Student: The target is an MmcQ/YjbR family DNA-binding protein from Acidobacteriota: MMNAEHFRRIALQMEGAIEGAHMGHPDFRVNGRIFATLHPDLQRGMVKLTPEQQQRFTRENPEMFVPESGAWGRQGCTRVRLDLVGEDALGETITLAWQNTTRKNVVGQAKPKRKTRSIPPSPKR

The starting design is an 83-residue minibinder: DDDDDSEFSEIMLDFMSAMDRIADDGRDKGEKRKAAKKLRRYLRDFQRYMREMFDEDEEDREERRERKRVYKIFAKKIKILRQ

Modelled complex:
Amino acid sequence: MMNAEHFRRIALQMEGAIEGAHMGHPDFRVNGRIFATLHPDLQRGMVKLTPEQQQRFTRENPEMFVPESGAWGRQGCTRVRLDLVGEDALGETITLAWQNTTRKNVVGQAKPKRKTRSIPPSPKR
Amino acid sequence: DDDDDSEFSEIMLDFMSAMDRIADDGRDKGEKRKAAKKLRRYLRDFQRYMREMFDEDEEDREERRERKRVYKIFAKKIKILRQ
Repeated sequence: MMNAEHFRRIALQMEGAIEGAHMGHPDFRVNGRIFATLHPDLQRGMVKLTPEQQQRFTRENPEMFVPESGAWGRQGCTRVRLDLVGEDALGETITLAWQNTTRKNVVGQAKPKRKTRSIPPSPKR
Repeated sequence: DDDDDSEFSEIMLDFMSAMDRIADDGRDKGEKRKAAKKLRRYLRDFQRYMREMFDEDEEDREERRERKRVYKIFAKKIKILRQ
């Protein structure tokens, strides 16, 4: 149904998403943090869900969503069978992974510099 | 020997398998220095990947132990290949 190109396309449609690679495996990052990857066999993807989201998707569709084993799975990293997943479910899980990661990626406290913008400009010019 | 495989995540086992292949190919082809260099780059990419995957606050103690054990194993293999 879906394939690695569909996964890639959906991931790169997320705002601020950049494709990289780690050890020859495509990964998808926002603000320097990975939210999704492709397995080297190109038949599986991985999305970073919360444990609560993971439980829902794995319970409802256990053949297409499988937790990663060990600590990775306990933290919500979820493997996706691309040949089994539909476009809506793939899109939803990639979007959730992106949202989860962007919420956590509030790094670089530039907010003090933003406070100076509330000062009116000098009347000299 | 097989007992520790059940404690590593499948993605971690995939990384370890790829690193073993790099090391073995280099030894089999008489290209140990090239393999050590490739493995060192791979291990740096692995470190970066783990840092980009998990927040420091969210890192599980078992994941940290798993990550450190992988580093130790393959740092040692790099050292042997450079001899």

What does the site look like?

Tutor: The target offers nonpolar surface at M23, I34 and W72, along with positive residues including R29, R33, R44, R74 and R79. The binder meets it with three helices and adjoining loops. All structures here, and every replacement's effect, are computed rather than measured. Each variant is built on, and compared with, the best design so far, the incumbent.

Student: Would E10T with D60Y be a gain or a loss for binding?

Tutor: A predicted loss. Binder E10, in helix 1, forms a salt bridge with target R79 that threonine cannot make, while loop residue D60 only grazes the target. The variant has no reliable placement, so its contacts are unknown. The start remains the incumbent.

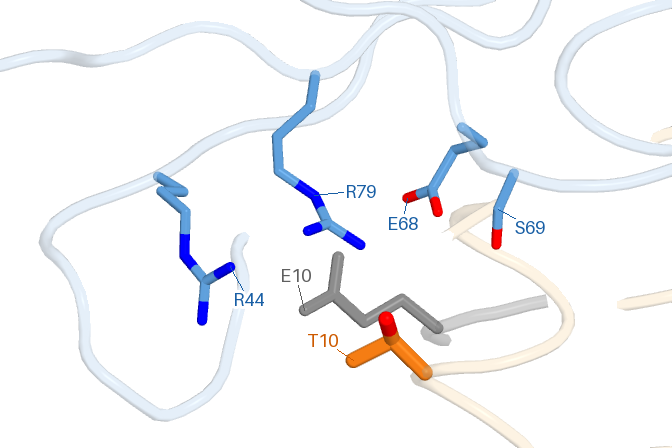
E10T overlaid on the earlier pose, with the old side chain gray, the new orange, and target R44, E68, S69 and R79 blue. These views use one predicted model apiece and draw its polar contacts as dashes; the discussion ignores those that don't recur across predictions.

Student: Is the E63V variant worth pursuing?

Tutor: Yes, it is predicted to bind better. In helix 3, the glutamate hardly reaches target A71 and W72, whereas valine rests against both. A small nonpolar side chain probably suits that patch better than a charge. Binder D60 also gains a backbone hydrogen bond to target Q75. This becomes the incumbent.

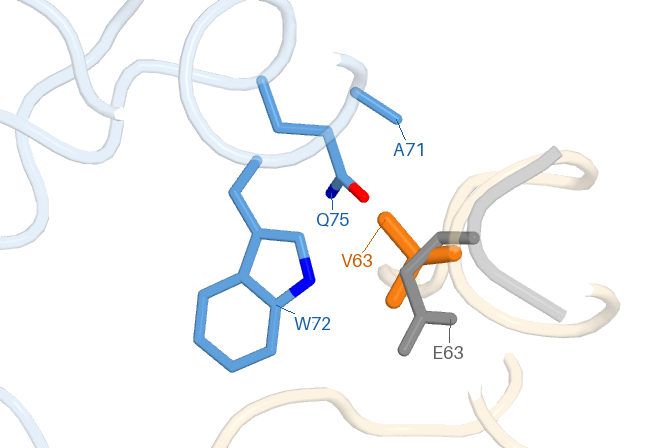
E63V beside target A71, W72 and Q75.

Student: Give a verdict on M50L with F54Y: tighter, looser, or the same?

Tutor: Looser, as modelled. Binder position 50, in helix 2, still contacts target W72. Loop position 54 keeps target W72 and Q75 but loses C77. Tyrosine's hydroxyl may fit poorly there, though either replacement could be responsible.

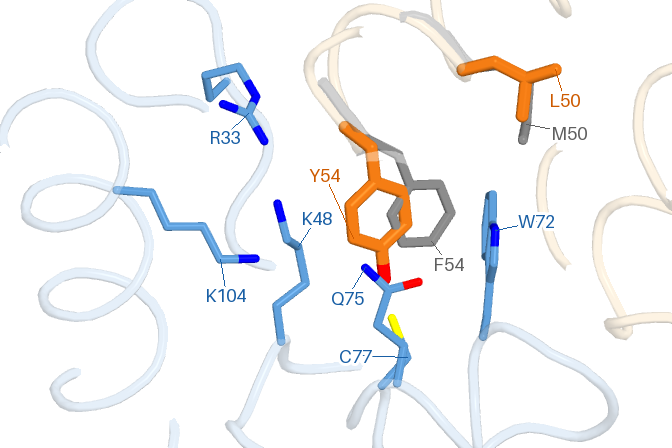
F54Y and M50L near target W72, Q75 and C77.

Student: Does S9F with R48A represent an improvement?

Tutor: No, a large predicted regression, with no dependable pose. Binder S9, in the opening loop, only brushes target S69 and W72, and binder R48, in helix 2, skims target H22. Such faint contacts don't explain the drop.

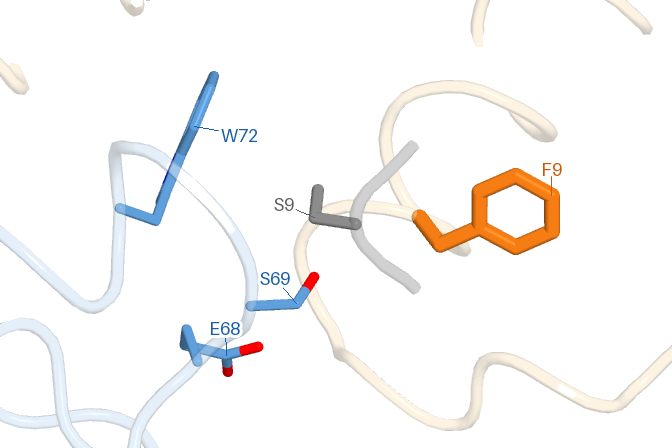
S9F near target E68, S69 and W72.

Student: What is the expected outcome of D60P?

Tutor: Probably unchanged binding. Proline still lies against target Q75 but lacks the aspartate's backbone hydrogen bond, which suggests that bond is dispensable. The incumbent stays.

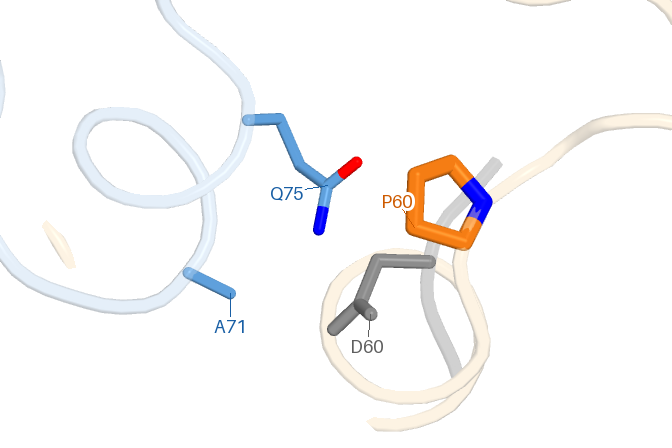
D60P beside target A71 and Q75.

Student: Do M53F and D55N render the binder less effective?

Tutor: Yes, less effective in the prediction. Binder M53, in helix 2, nestles among target I34, M46, K48 and W72, and phenylalanine reaches T37 and C77 as well. In the following loop, D55N removes a salt bridge to target R33. The lost charge or the ring's bulk may outweigh the extra contact.

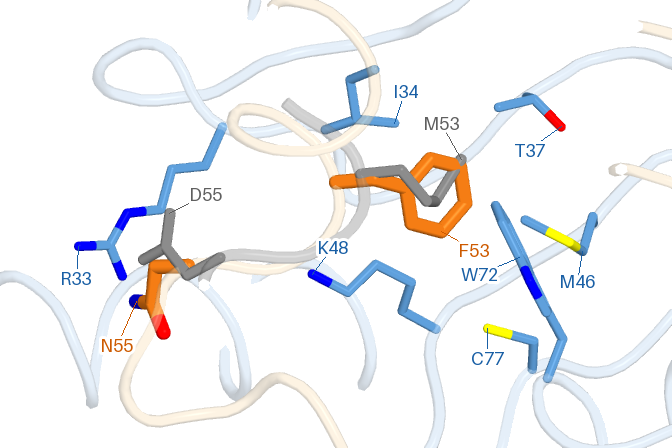
M53F and D55N among target R33, I34, M46, K48 and W72.

Student: Would S9R with F15G be a gain or a loss?

Tutor: A large computed loss. Binder F15, in helix 1, covers target M23 and H25. Neither new residue holds a stable contact, the binder shifts, and its E10 loses target R79. Removing the ring plausibly costs an anchor, and glycine can destabilize a helix, but S9R may contribute too.

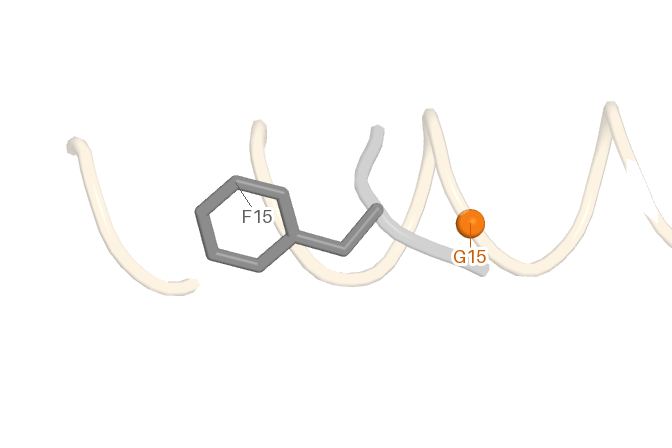
F15G, with the old binder overlaid on the new pose.

Student: Is D60K with E62K worth pursuing?

Tutor: No, it is predicted to bind worse. Binder position 60 still touches target Q75, without the backbone hydrogen bond. In helix 3, E62K turns a salt bridge with target R74 into a meeting of positive charges. Since D60P sheds the same hydrogen bond harmlessly, repulsion seems the likelier cause.

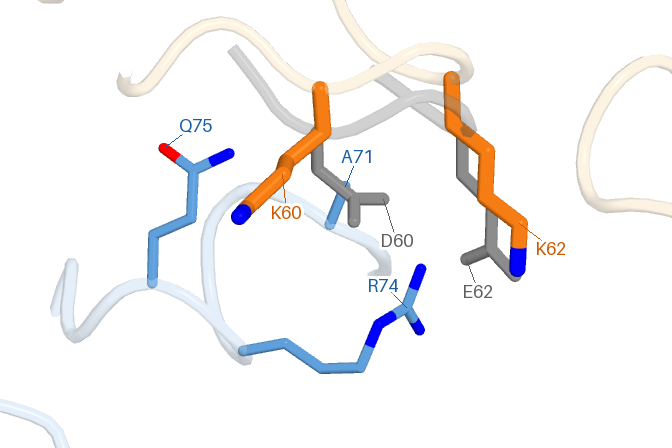
D60K and E62K near target A71, R74 and Q75.

Student: Your verdict on F15S with E66R?

Tutor: Looser, by prediction. Serine loses the ring's contact with target H25 and scarcely reaches M23. In helix 3, E66R gives up a hydrogen bond to target W72. This again hints that binder F15 matters, without isolating it.

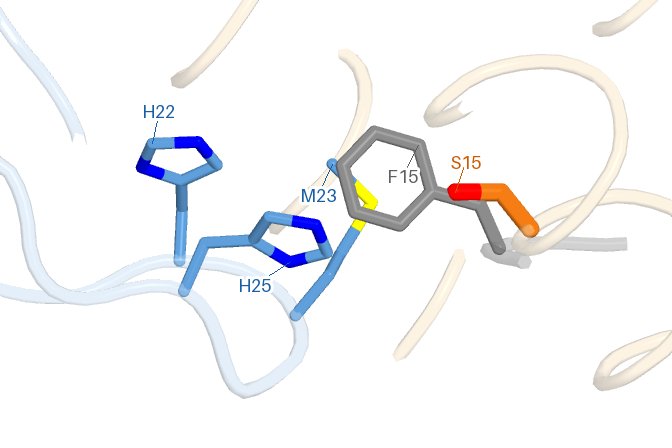
F15S beside target H22, M23 and H25.

Student: Does F8L with E10D improve binding?

Tutor: No, modelled binding is neither better nor worse. Binder loop position 8 has no lasting contact either way. Aspartate at 10 loses the incumbent's salt bridge to target R44 but keeps the one to R79, so a shorter acid apparently suffices. Neither replacement is kept.

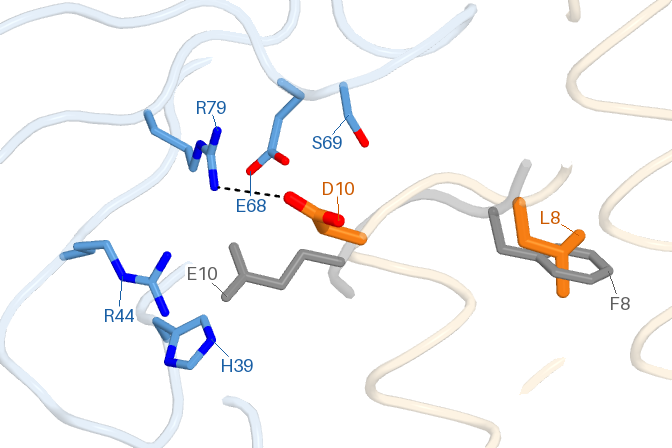
E10D and F8L with target R44, S69 and R79.

Student: What should we expect from S9E?

Tutor: Probably diminished binding. Glutamate itself only grazes target S69, yet the pose moves: binder E10 loses target R79, and binder M12 loses target W72. This loop position seems more sensitive than its own contacts explain.

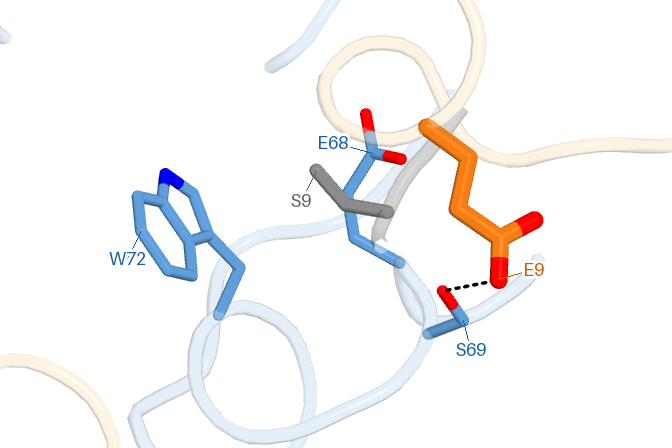
S9E near target E68, S69 and W72.

Student: Do D57L and D60G make the binder less effective?

Tutor: Yes, far less, as computed. In this binder loop, D57 has no stable target contact, while D60 meets target Q75. The variant cannot be placed with confidence. A floppier, less acidic loop is one possible cause.

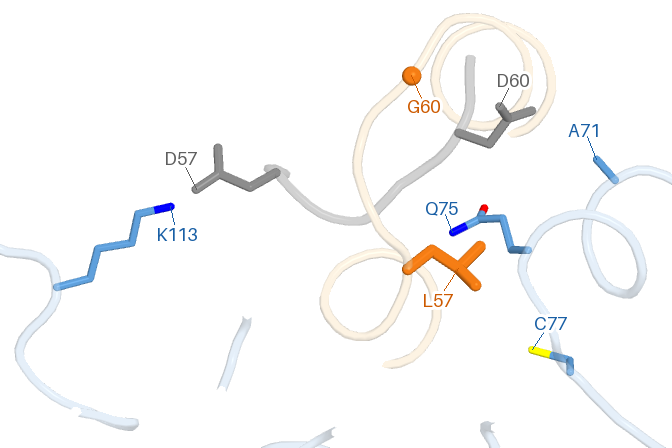
D57L and D60G overlaid on the earlier pose, with target A71, Q75, C77 and K113.

Student: Is I11V a gain or a loss?

Tutor: Neither one, in the prediction. Both side chains lean on target W72 from helix 1, so isoleucine's extra carbon appears unnecessary. The incumbent keeps I11.

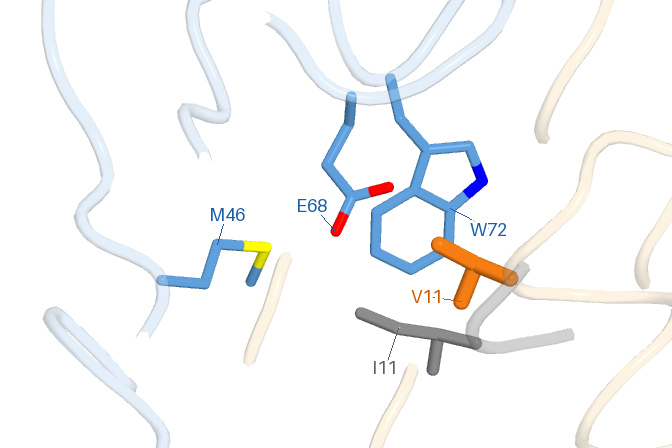
I11V near target M46, E68 and W72.

Student: Is R48D worth pursuing?

Tutor: Not for binding, which is predicted to be unchanged. Either residue merely skims target H22. Tolerance of a charge reversal here suggests that S9F is the more damaging half of the earlier pair with R48A.

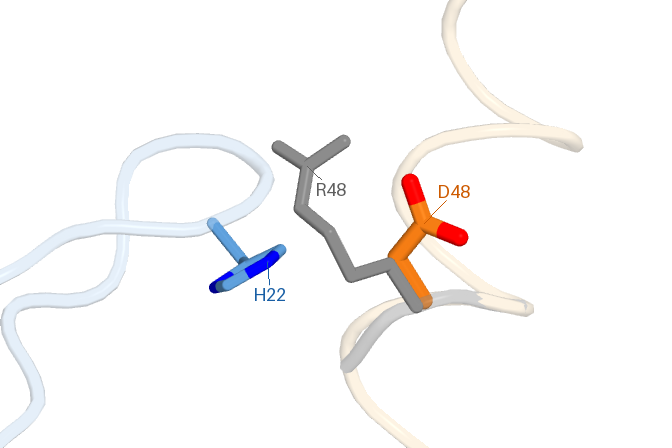
R48D beside target H22.

Student: Tighter, looser, or the same for Y49F with E62D?

Tutor: Tighter, as modelled. Without its hydroxyl, the ring at position 49 in helix 2 keeps target H22 and I34 and trades M23 for W72. Binder D62 retains the salt bridge to target R74 but leaves A71. Phenylalanine may suit these largely nonpolar neighbours better, though the credit cannot be divided. Both replacements join E63V in the new incumbent.

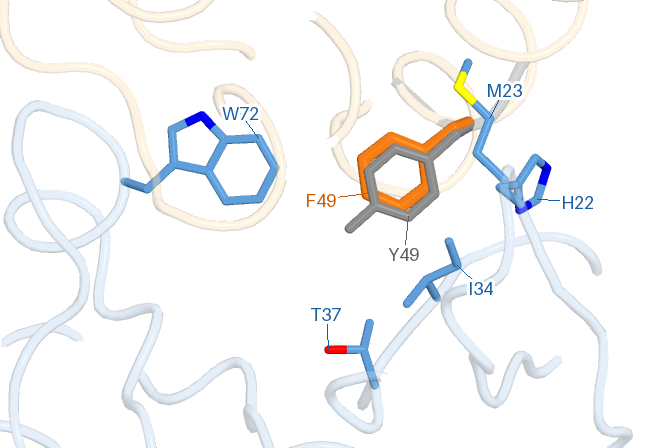
Y49F among target H22, M23, I34 and W72.

Student: Does E10S represent an improvement?

Tutor: No, a predicted regression. Binder E10 pairs with target R44 and R79. Serine hydrogen-bonds to target E68 but forfeits both salt bridges, suggesting that negative charge is what counts here.

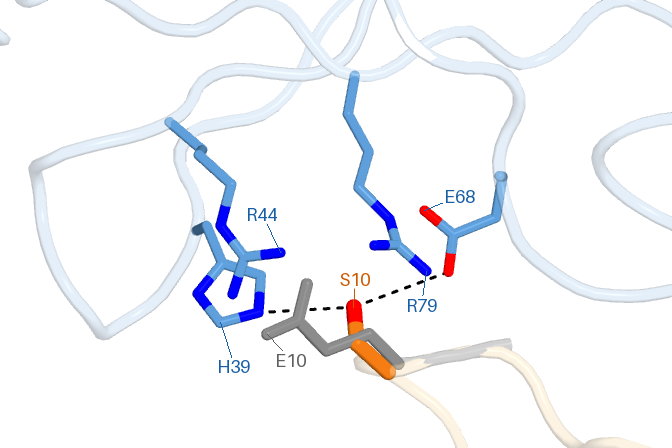
E10S near target H39, R44, E68 and R79.

Student: And the expected outcome of E10S with D45E?

Tutor: Probably diminished binding. The same salt bridges disappear. In helix 2, binder D45 touches target H22 and hydrogen-bonds to the backbone of target M23, whereas glutamate simply rests against M23. That brings no rescue, and E10S alone could explain the decline.

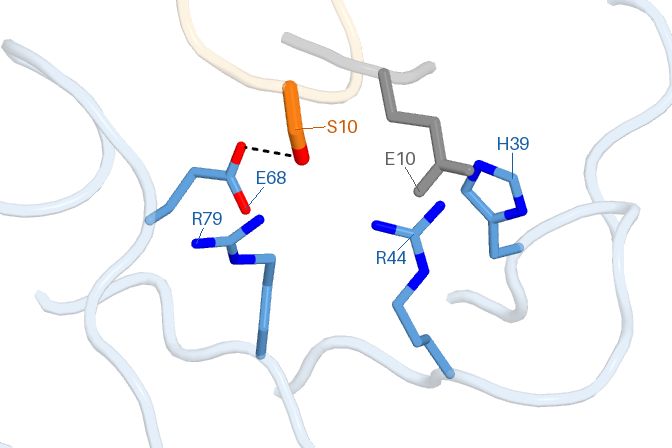
E10S in the paired variant, with target H39, R44, E68 and R79.

Student: Does E52L render the binder less effective?

Tutor: Yes, by prediction. Leucine in helix 2 preserves the backbone pairing with target I34 and adds contact with G32, but loses glutamate's salt bridge to target R29 and hydrogen bond to H22. Nonpolar contact seems a poor substitute for those.

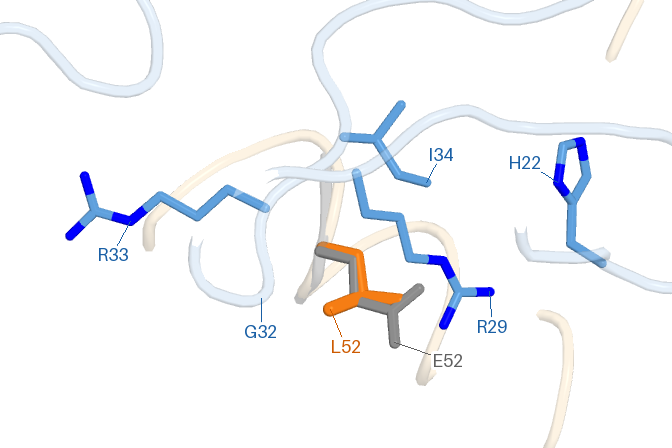
E52L among target H22, R29, G32 and I34.

Student: Which design is best overall?

Tutor: The one carrying Y49F, E62D and E63V, predicted to bind far better than the start, with a confidently modelled interface: DDDDDSEFSEIMLDFMSAMDRIADDGRDKGEKRKAAKKLRRYLRDFQRFMREMFDEDEEDRDVRRERKRVYKIFAKKIKILRQ

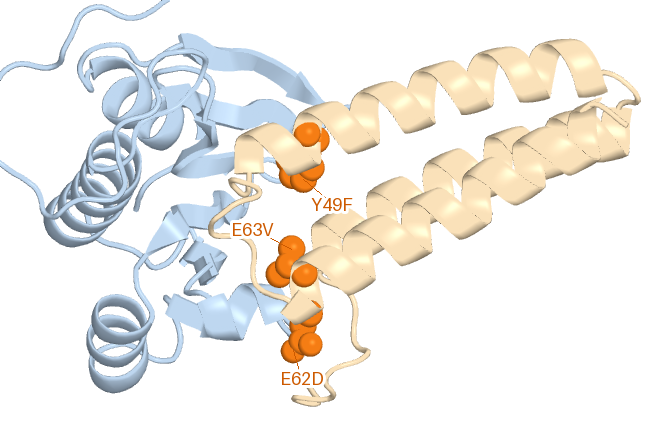
The final complex, with the target pale blue, the binder pale orange, and side chains differing from the start as orange spheres.

Student: So what does this target want from a binder?

Tutor: The predictions favor a nonpolar core edged with acids. Binder I11, M12, F49, M50, M53 and F54 gather around target W72, binder F15 sets a ring against target M23 and H25, and the small V63 meets target A71. Acids at binder positions 10, 52, 55 and 62 face target R79, R29, R33 and R74 respectively, with the clearest evidence at 10 and 52.

There appears to be room for aspartate at binder position 10 or 48, valine at 11 and proline at 60. The predictions argue against neutralizing or reversing the paired acids, stripping the ring from F15, or putting a bulky or charged residue in place of S9.